User: The target is a surface antigen from Povalibacter.

Target sequence: MNTRVLLSALAMSTVLLSSGASAAGLGFLKNSPLYYFTQADMKLMNEAARAVLDAPEPHGQREWKNPKTGYSGKVESLGNFRSADGETCRKLKLWNQAKGIESESVFPVCKTEKGDWQLASGKELTKV

Starting minibinder: MKSVEEQLLSIYEAFVFQYGLKVKKKAEKVDKILKKAYSEAKDDFTEEESEETLKELEEVLKQ

All structures here are modelled, and every effect on binding is predicted from them rather than measured.

What does the binder substitution D31E do?

Advisor: Binder Asp31 rests against target Leu26 and Leu29. The mutant performs about like the starting design in silico, so the start remains the baseline. Glutamate keeps both contacts and the charge, which probably makes it an easy replacement.

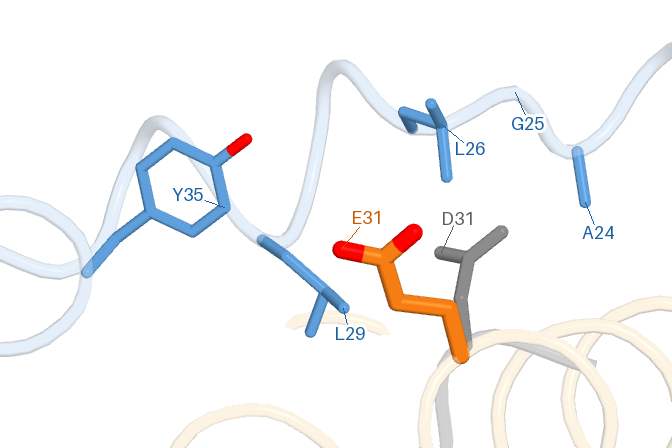
D31E beside target Leu26 and Leu29, with the old side chain gray, the new one orange and target residues blue. Throughout, dashed lines are the polar contacts of just the one model drawn; the text goes by what most predictions agree on, which may be fewer bonds.

User: What about A14M?

Advisor: Ala14, on the binder's first helix, faces target Phe107 and Leu119. This mutant underperforms in silico. Methionine touches the same pair, but binder Phe15 and Leu54 lose target Leu119 and Ser121, respectively, suggesting that extra bulk displaces nearby contacts.

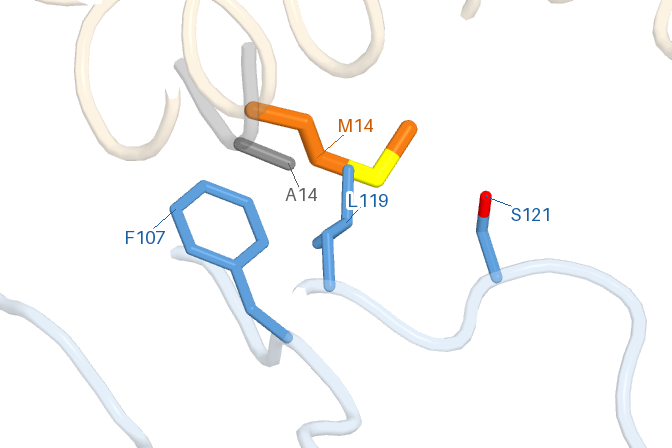
A14M with target Phe107, Leu119 and Ser121.

User: And E5R?

Advisor: Binder Glu5 lies against target Phe28 and hydrogen-bonds to Asn31. Reversing the charge makes little difference in silico. Arginine retains only the Phe28 contact, so the hydrogen bond seems dispensable. The baseline keeps Glu5.

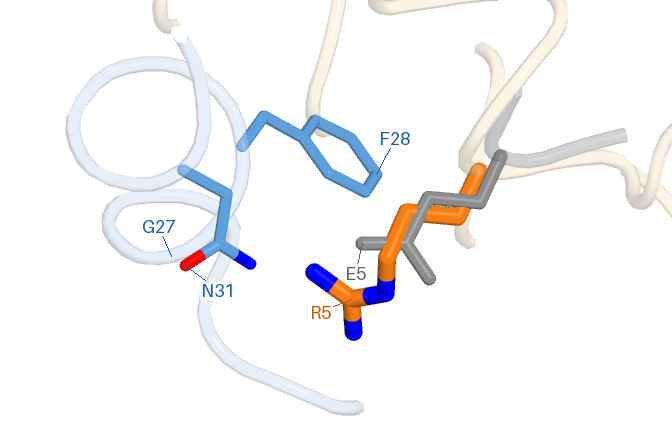
E5R near target Phe28 and Asn31.

User: How does F17M fare?

Advisor: Binder Phe17 sits in a largely hydrophobic target pocket formed by Met45, Asn46, Ala49, Leu92, Phe107 and Val109, with its backbone bonded to Asn46. The mutant roughly matches the baseline in silico and is not adopted. Methionine keeps that bond and reaches Met45, Leu92 and Phe107, so a long, flexible hydrophobic chain apparently suffices.

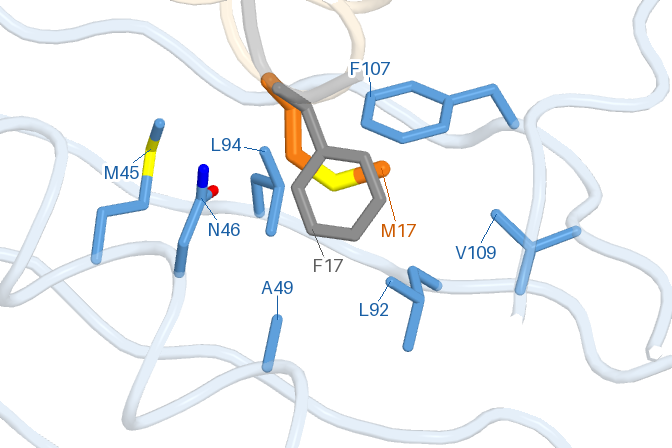
F17M among target Met45, Asn46, Leu92 and Phe107.

User: What if Y12G and Q18W come together?

Advisor: Binder Tyr12 covers target Leu29, Ser32 and Tyr35, while binder Gln18 touches target Leu119 and bonds to its backbone. In silico, the pair underperforms badly. No reliable bound arrangement emerges, so the new contacts are unknown. Losing the ring or the hydrogen-bonding amide could each contribute.

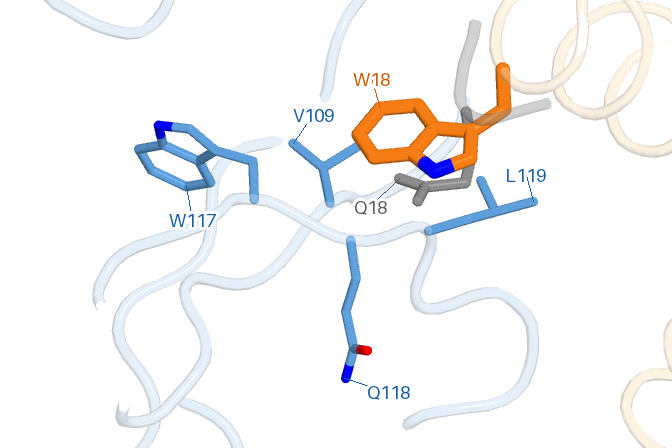
Q18W with target Trp117, Gln118 and Leu119.

User: And A14E with Y38L?

Advisor: Binder Ala14 meets target Phe107 and Leu119, and Tyr38, on the binder's second helix, meets target Phe28. The mutant underperforms by a wide margin in silico. The binder shifts, its Glu14 bonds to target Ser121, and its Leu38 only grazes target Gly25 and Phe28. A charge against hydrophobic residues may be costly, but so may losing the tyrosine.

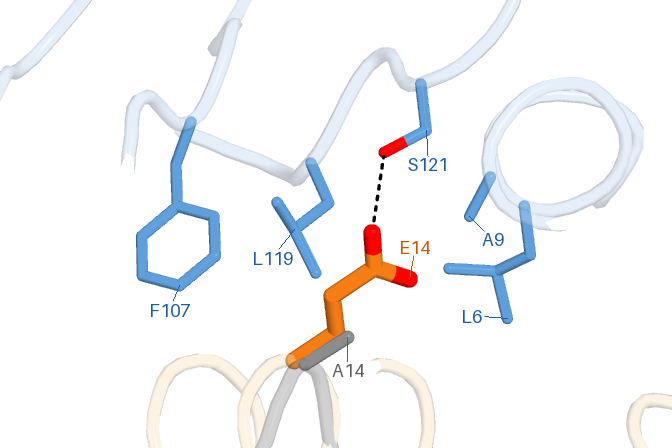
A14E near target Phe107, Leu119 and Ser121, with the old binder overlaid on the new pose.

User: What happens with Y12G plus L21H?

Advisor: Binder Tyr12 contacts target Leu29, Ser32 and Tyr35, and binder Leu21 contacts target Gln39 and Met42. This combination underperforms in silico. In a shifted pose, Gly12 hardly reaches Leu29 and His21 retains only Gln39. Reduced hydrophobic packing is a plausible cause, though neither substitution is isolated.

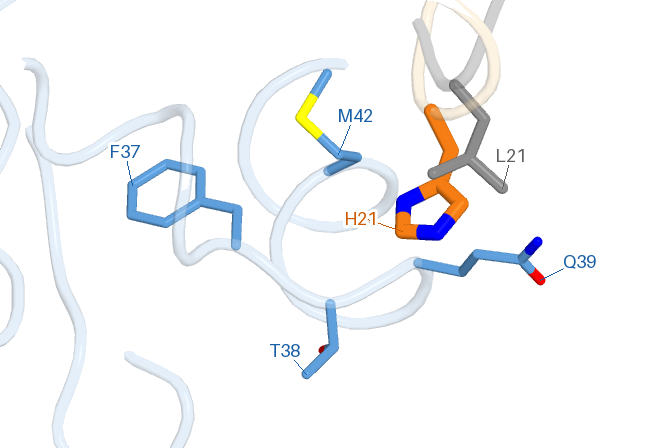
L21H beside target Gln39 and Met42.

User: What does F17L do?

Advisor: Binder Phe17 spans the target pocket from Met45 to Val109. With leucine there, the design underperforms in silico. It touches only target Leu94 and Phe107, and the backbone bond to Asn46 is gone. The shorter, branched chain probably lacks the reach of phenylalanine or methionine.

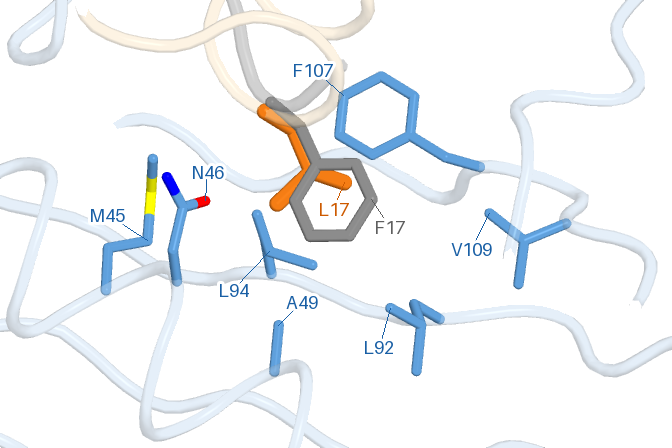
F17L among target Asn46, Leu92, Leu94 and Phe107.

User: How about V16E?

Advisor: Binder Val16 nestles against target Leu34 and Met42. The substitution underperforms in silico. Glutamate keeps Leu34, but both it and binder Leu21 lose Met42, suggesting that a carboxylate suits this greasy patch poorly.

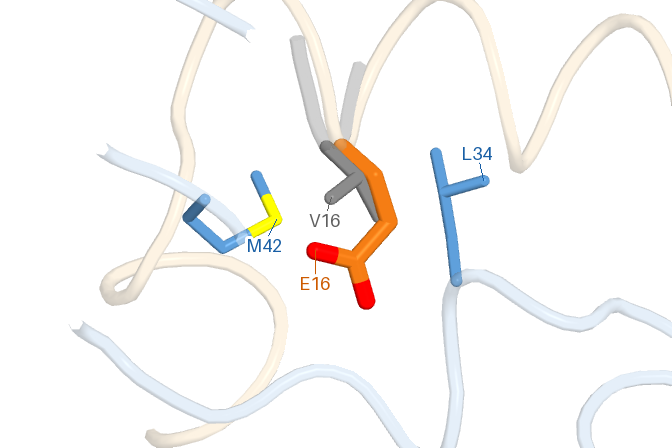
V16E with target Leu34 and Met42.

User: And S10E?

Advisor: Binder Ser10, on the first helix, just brushes Ser105 on a target strand. The mutant outperforms the baseline in silico and replaces it. Glutamate lies along Ser105 and hydrogen-bonds to the backbone of target Val106. Its length likely brings an acceptor to a strand that serine can scarcely reach.

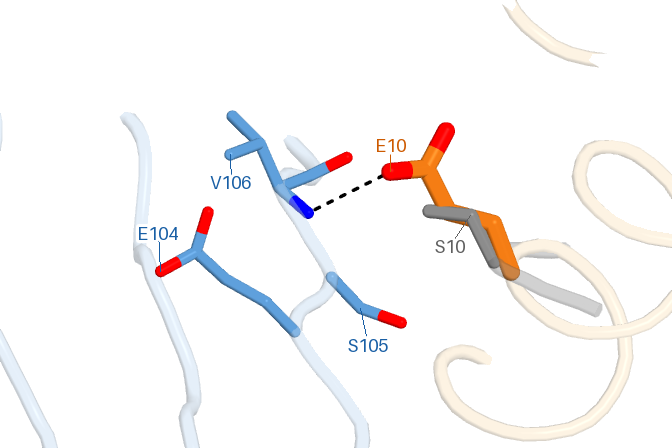
S10E alongside target Glu104, Ser105 and Val106.

User: With Glu10 in place, what does K35Q do?

Advisor: Binder Lys35 leans on target Leu26. Performance in silico is essentially unchanged, and lysine stays. Glutamine only skims target Ala23, Gly25 and Leu26, so close packing here appears to matter little.

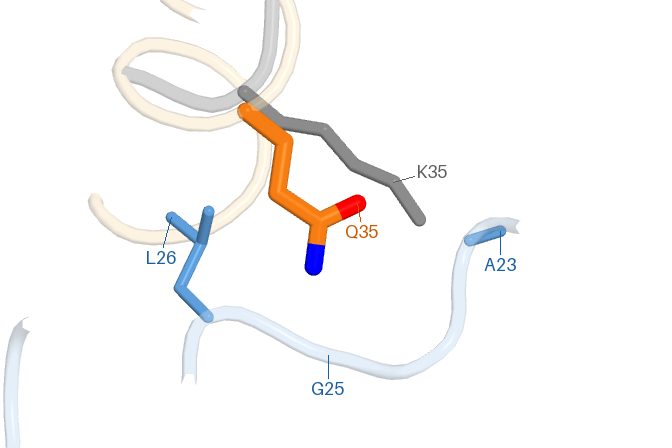
K35Q near target Ala23, Gly25 and Leu26.

User: What about E10H?

Advisor: Binder Glu10 touches target Ser105 and bonds to the Val106 backbone. Histidine underperforms severely in silico. It contacts target Phe107 instead, while binder Phe17 loses target Leu92 and its bond to Asn46. This supports the idea that glutamate anchors the helix to the strand.

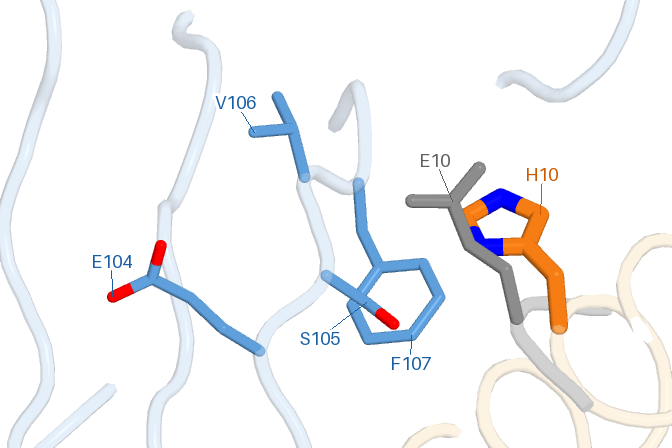
E10H with target Ser105, Val106 and Phe107.

User: How do F17I and K35V fare together?

Advisor: In this baseline, binder Phe17 contacts target Asn46, Ala49, Leu92 and Phe107, and binder Lys35 contacts target Leu26. The double mutant greatly underperforms in silico. The pose moves, placing Ile17 against target Leu34, Met45, Leu94 and Phe107, with Val35 scarcely meeting Leu26. Binder positions 10, 17 and 18 all lose hydrogen bonds. Poor pocket fit would echo leucine's result, although valine may contribute.

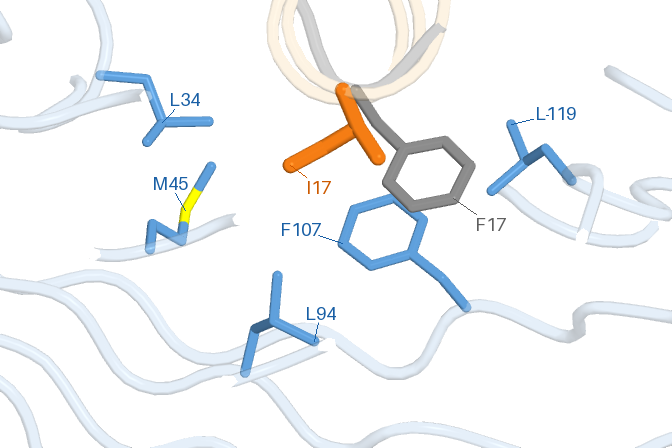
F17I among target Leu34, Met45, Leu94 and Phe107, with the old binder overlaid on the new pose.

User: And D31N?

Advisor: Binder Asp31 currently touches target Leu26. In silico, the amide underperforms the acid. The Leu26 contact survives, though binder Phe17 loses its bond to target Asn46. Since glutamate is tolerated, negative charge may matter, but the local contacts do not explain why.

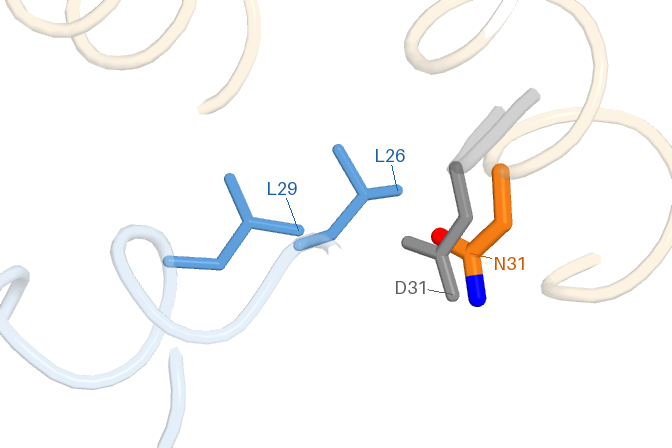
D31N beside target Leu26 and Leu29.

User: What comes of F17Y with K24H?

Advisor: Binder Phe17 occupies the pocket by target Ala49, Leu92 and Phe107. Binder Lys24 touches target Met42 and bonds to the Tyr35 backbone. Together the substitutions outperform the baseline in silico, and both are carried forward. Tyr17 keeps the backbone bond to target Asn46, contacts Leu92, Phe107 and Val109, and adds a bond to the Trp117 backbone. His24 keeps Met42 and bonds to the backbone of target Leu34 instead. The tyrosine hydroxyl plausibly satisfies a polar group in the pocket, but the gain cannot be assigned to either substitution alone.

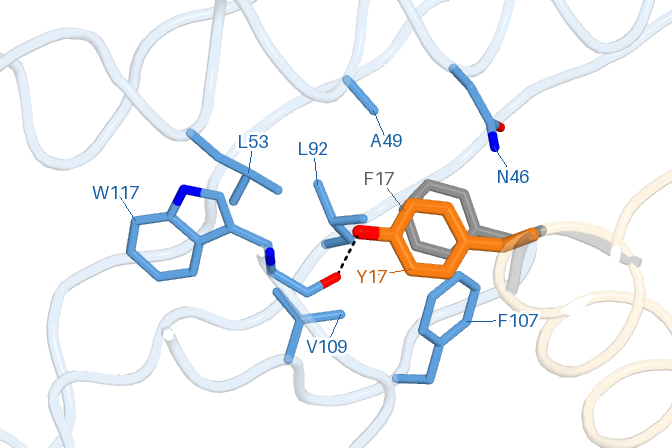
F17Y among target Leu92, Phe107, Val109 and Trp117.

User: What about E13D with K35Q?

Advisor: Binder Glu13 hydrogen-bonds to target Ser32, Ser103 and Ser105, while binder Lys35 now only grazes target Leu26 and Phe28. The mutant comes out about level in silico, leaving the baseline as it is. Asp13 keeps all three bonds, which likely explains the tolerance, and Gln35 rests on target Gly25.

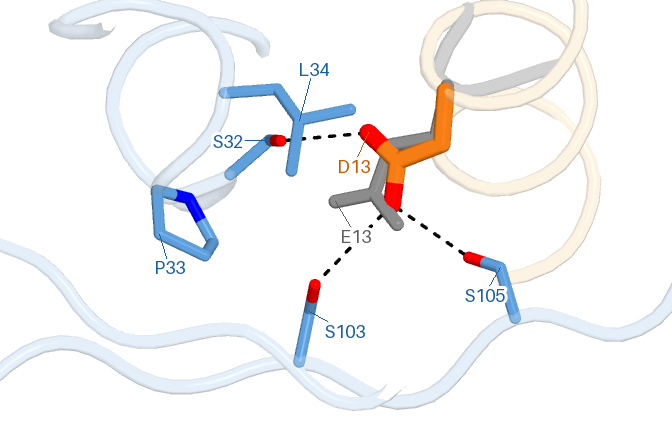
E13D with target Ser32, Ser103 and Ser105.

User: And Y38V?

Advisor: Binder Tyr38 makes only glancing contact with target Phe28 in this baseline. The mutant underperforms heavily in silico. Valine does settle against Phe28, so local contacts do not explain the drop. Elsewhere, binder Glu5 and Tyr17 lose their bonds to target Asn31 and Asn46, and binder Tyr12 loses target Tyr35. Valine, a poor helix former, may alter how the binder's helices sit.

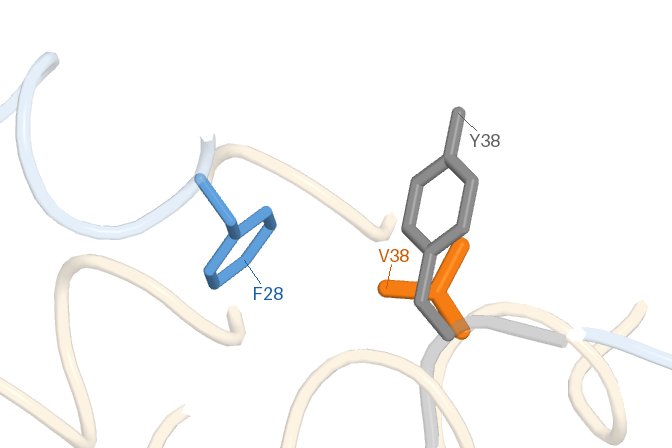
Y38V beside target Phe28, with the old binder overlaid on the new pose.

User: Which design is best overall, and what does this target want?

Advisor: The design carrying S10E, F17Y and K24H is best, and it far outperforms the start in silico.

Its sequence is: MKSVEEQLLEIYEAFVYQYGLKVHKKAEKVDKILKKAYSEAKDDFTEEESEETLKELEEVLKQ

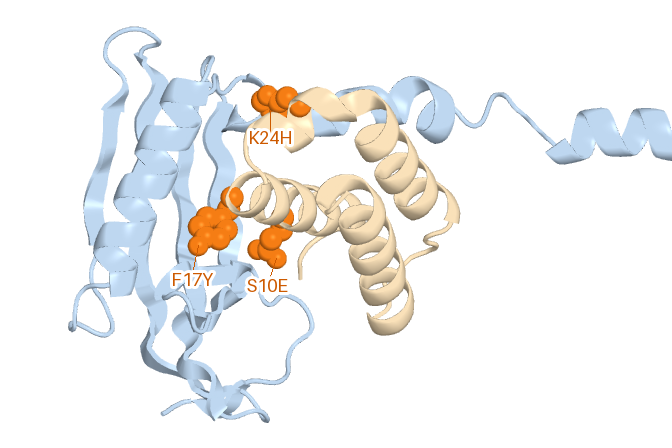
The final complex, with the target pale blue, the binder pale orange and the side chains that differ from the start as orange spheres.

The predictions favor an interface carried mainly by the binder's first helix. Position 17 needs a long hydrophobic or aromatic side chain reaching target Leu92 and Phe107, with tyrosine doing best when paired with binder His24. Position 10 favors glutamate, bonded to the target Val106 backbone, and either acid at 13 can link three target serines.

Around these, binder Leu8, Leu9 and Tyr12 cover the target's Phe28 and Leu29 patch, and binder Gln18 bonds to the target Leu119 backbone. The models prefer a small residue at binder position 14, a hydrophobic one at 16, an acid at 31 and tyrosine at 38, while 5 and 35 are more forgiving.

The predictions argue against histidine at 10, methionine at 14, glutamate at 16, leucine at 17, asparagine at 31 and valine at 38. Glycine at 12 and isoleucine at 17 also look risky, though they appear only alongside other substitutions.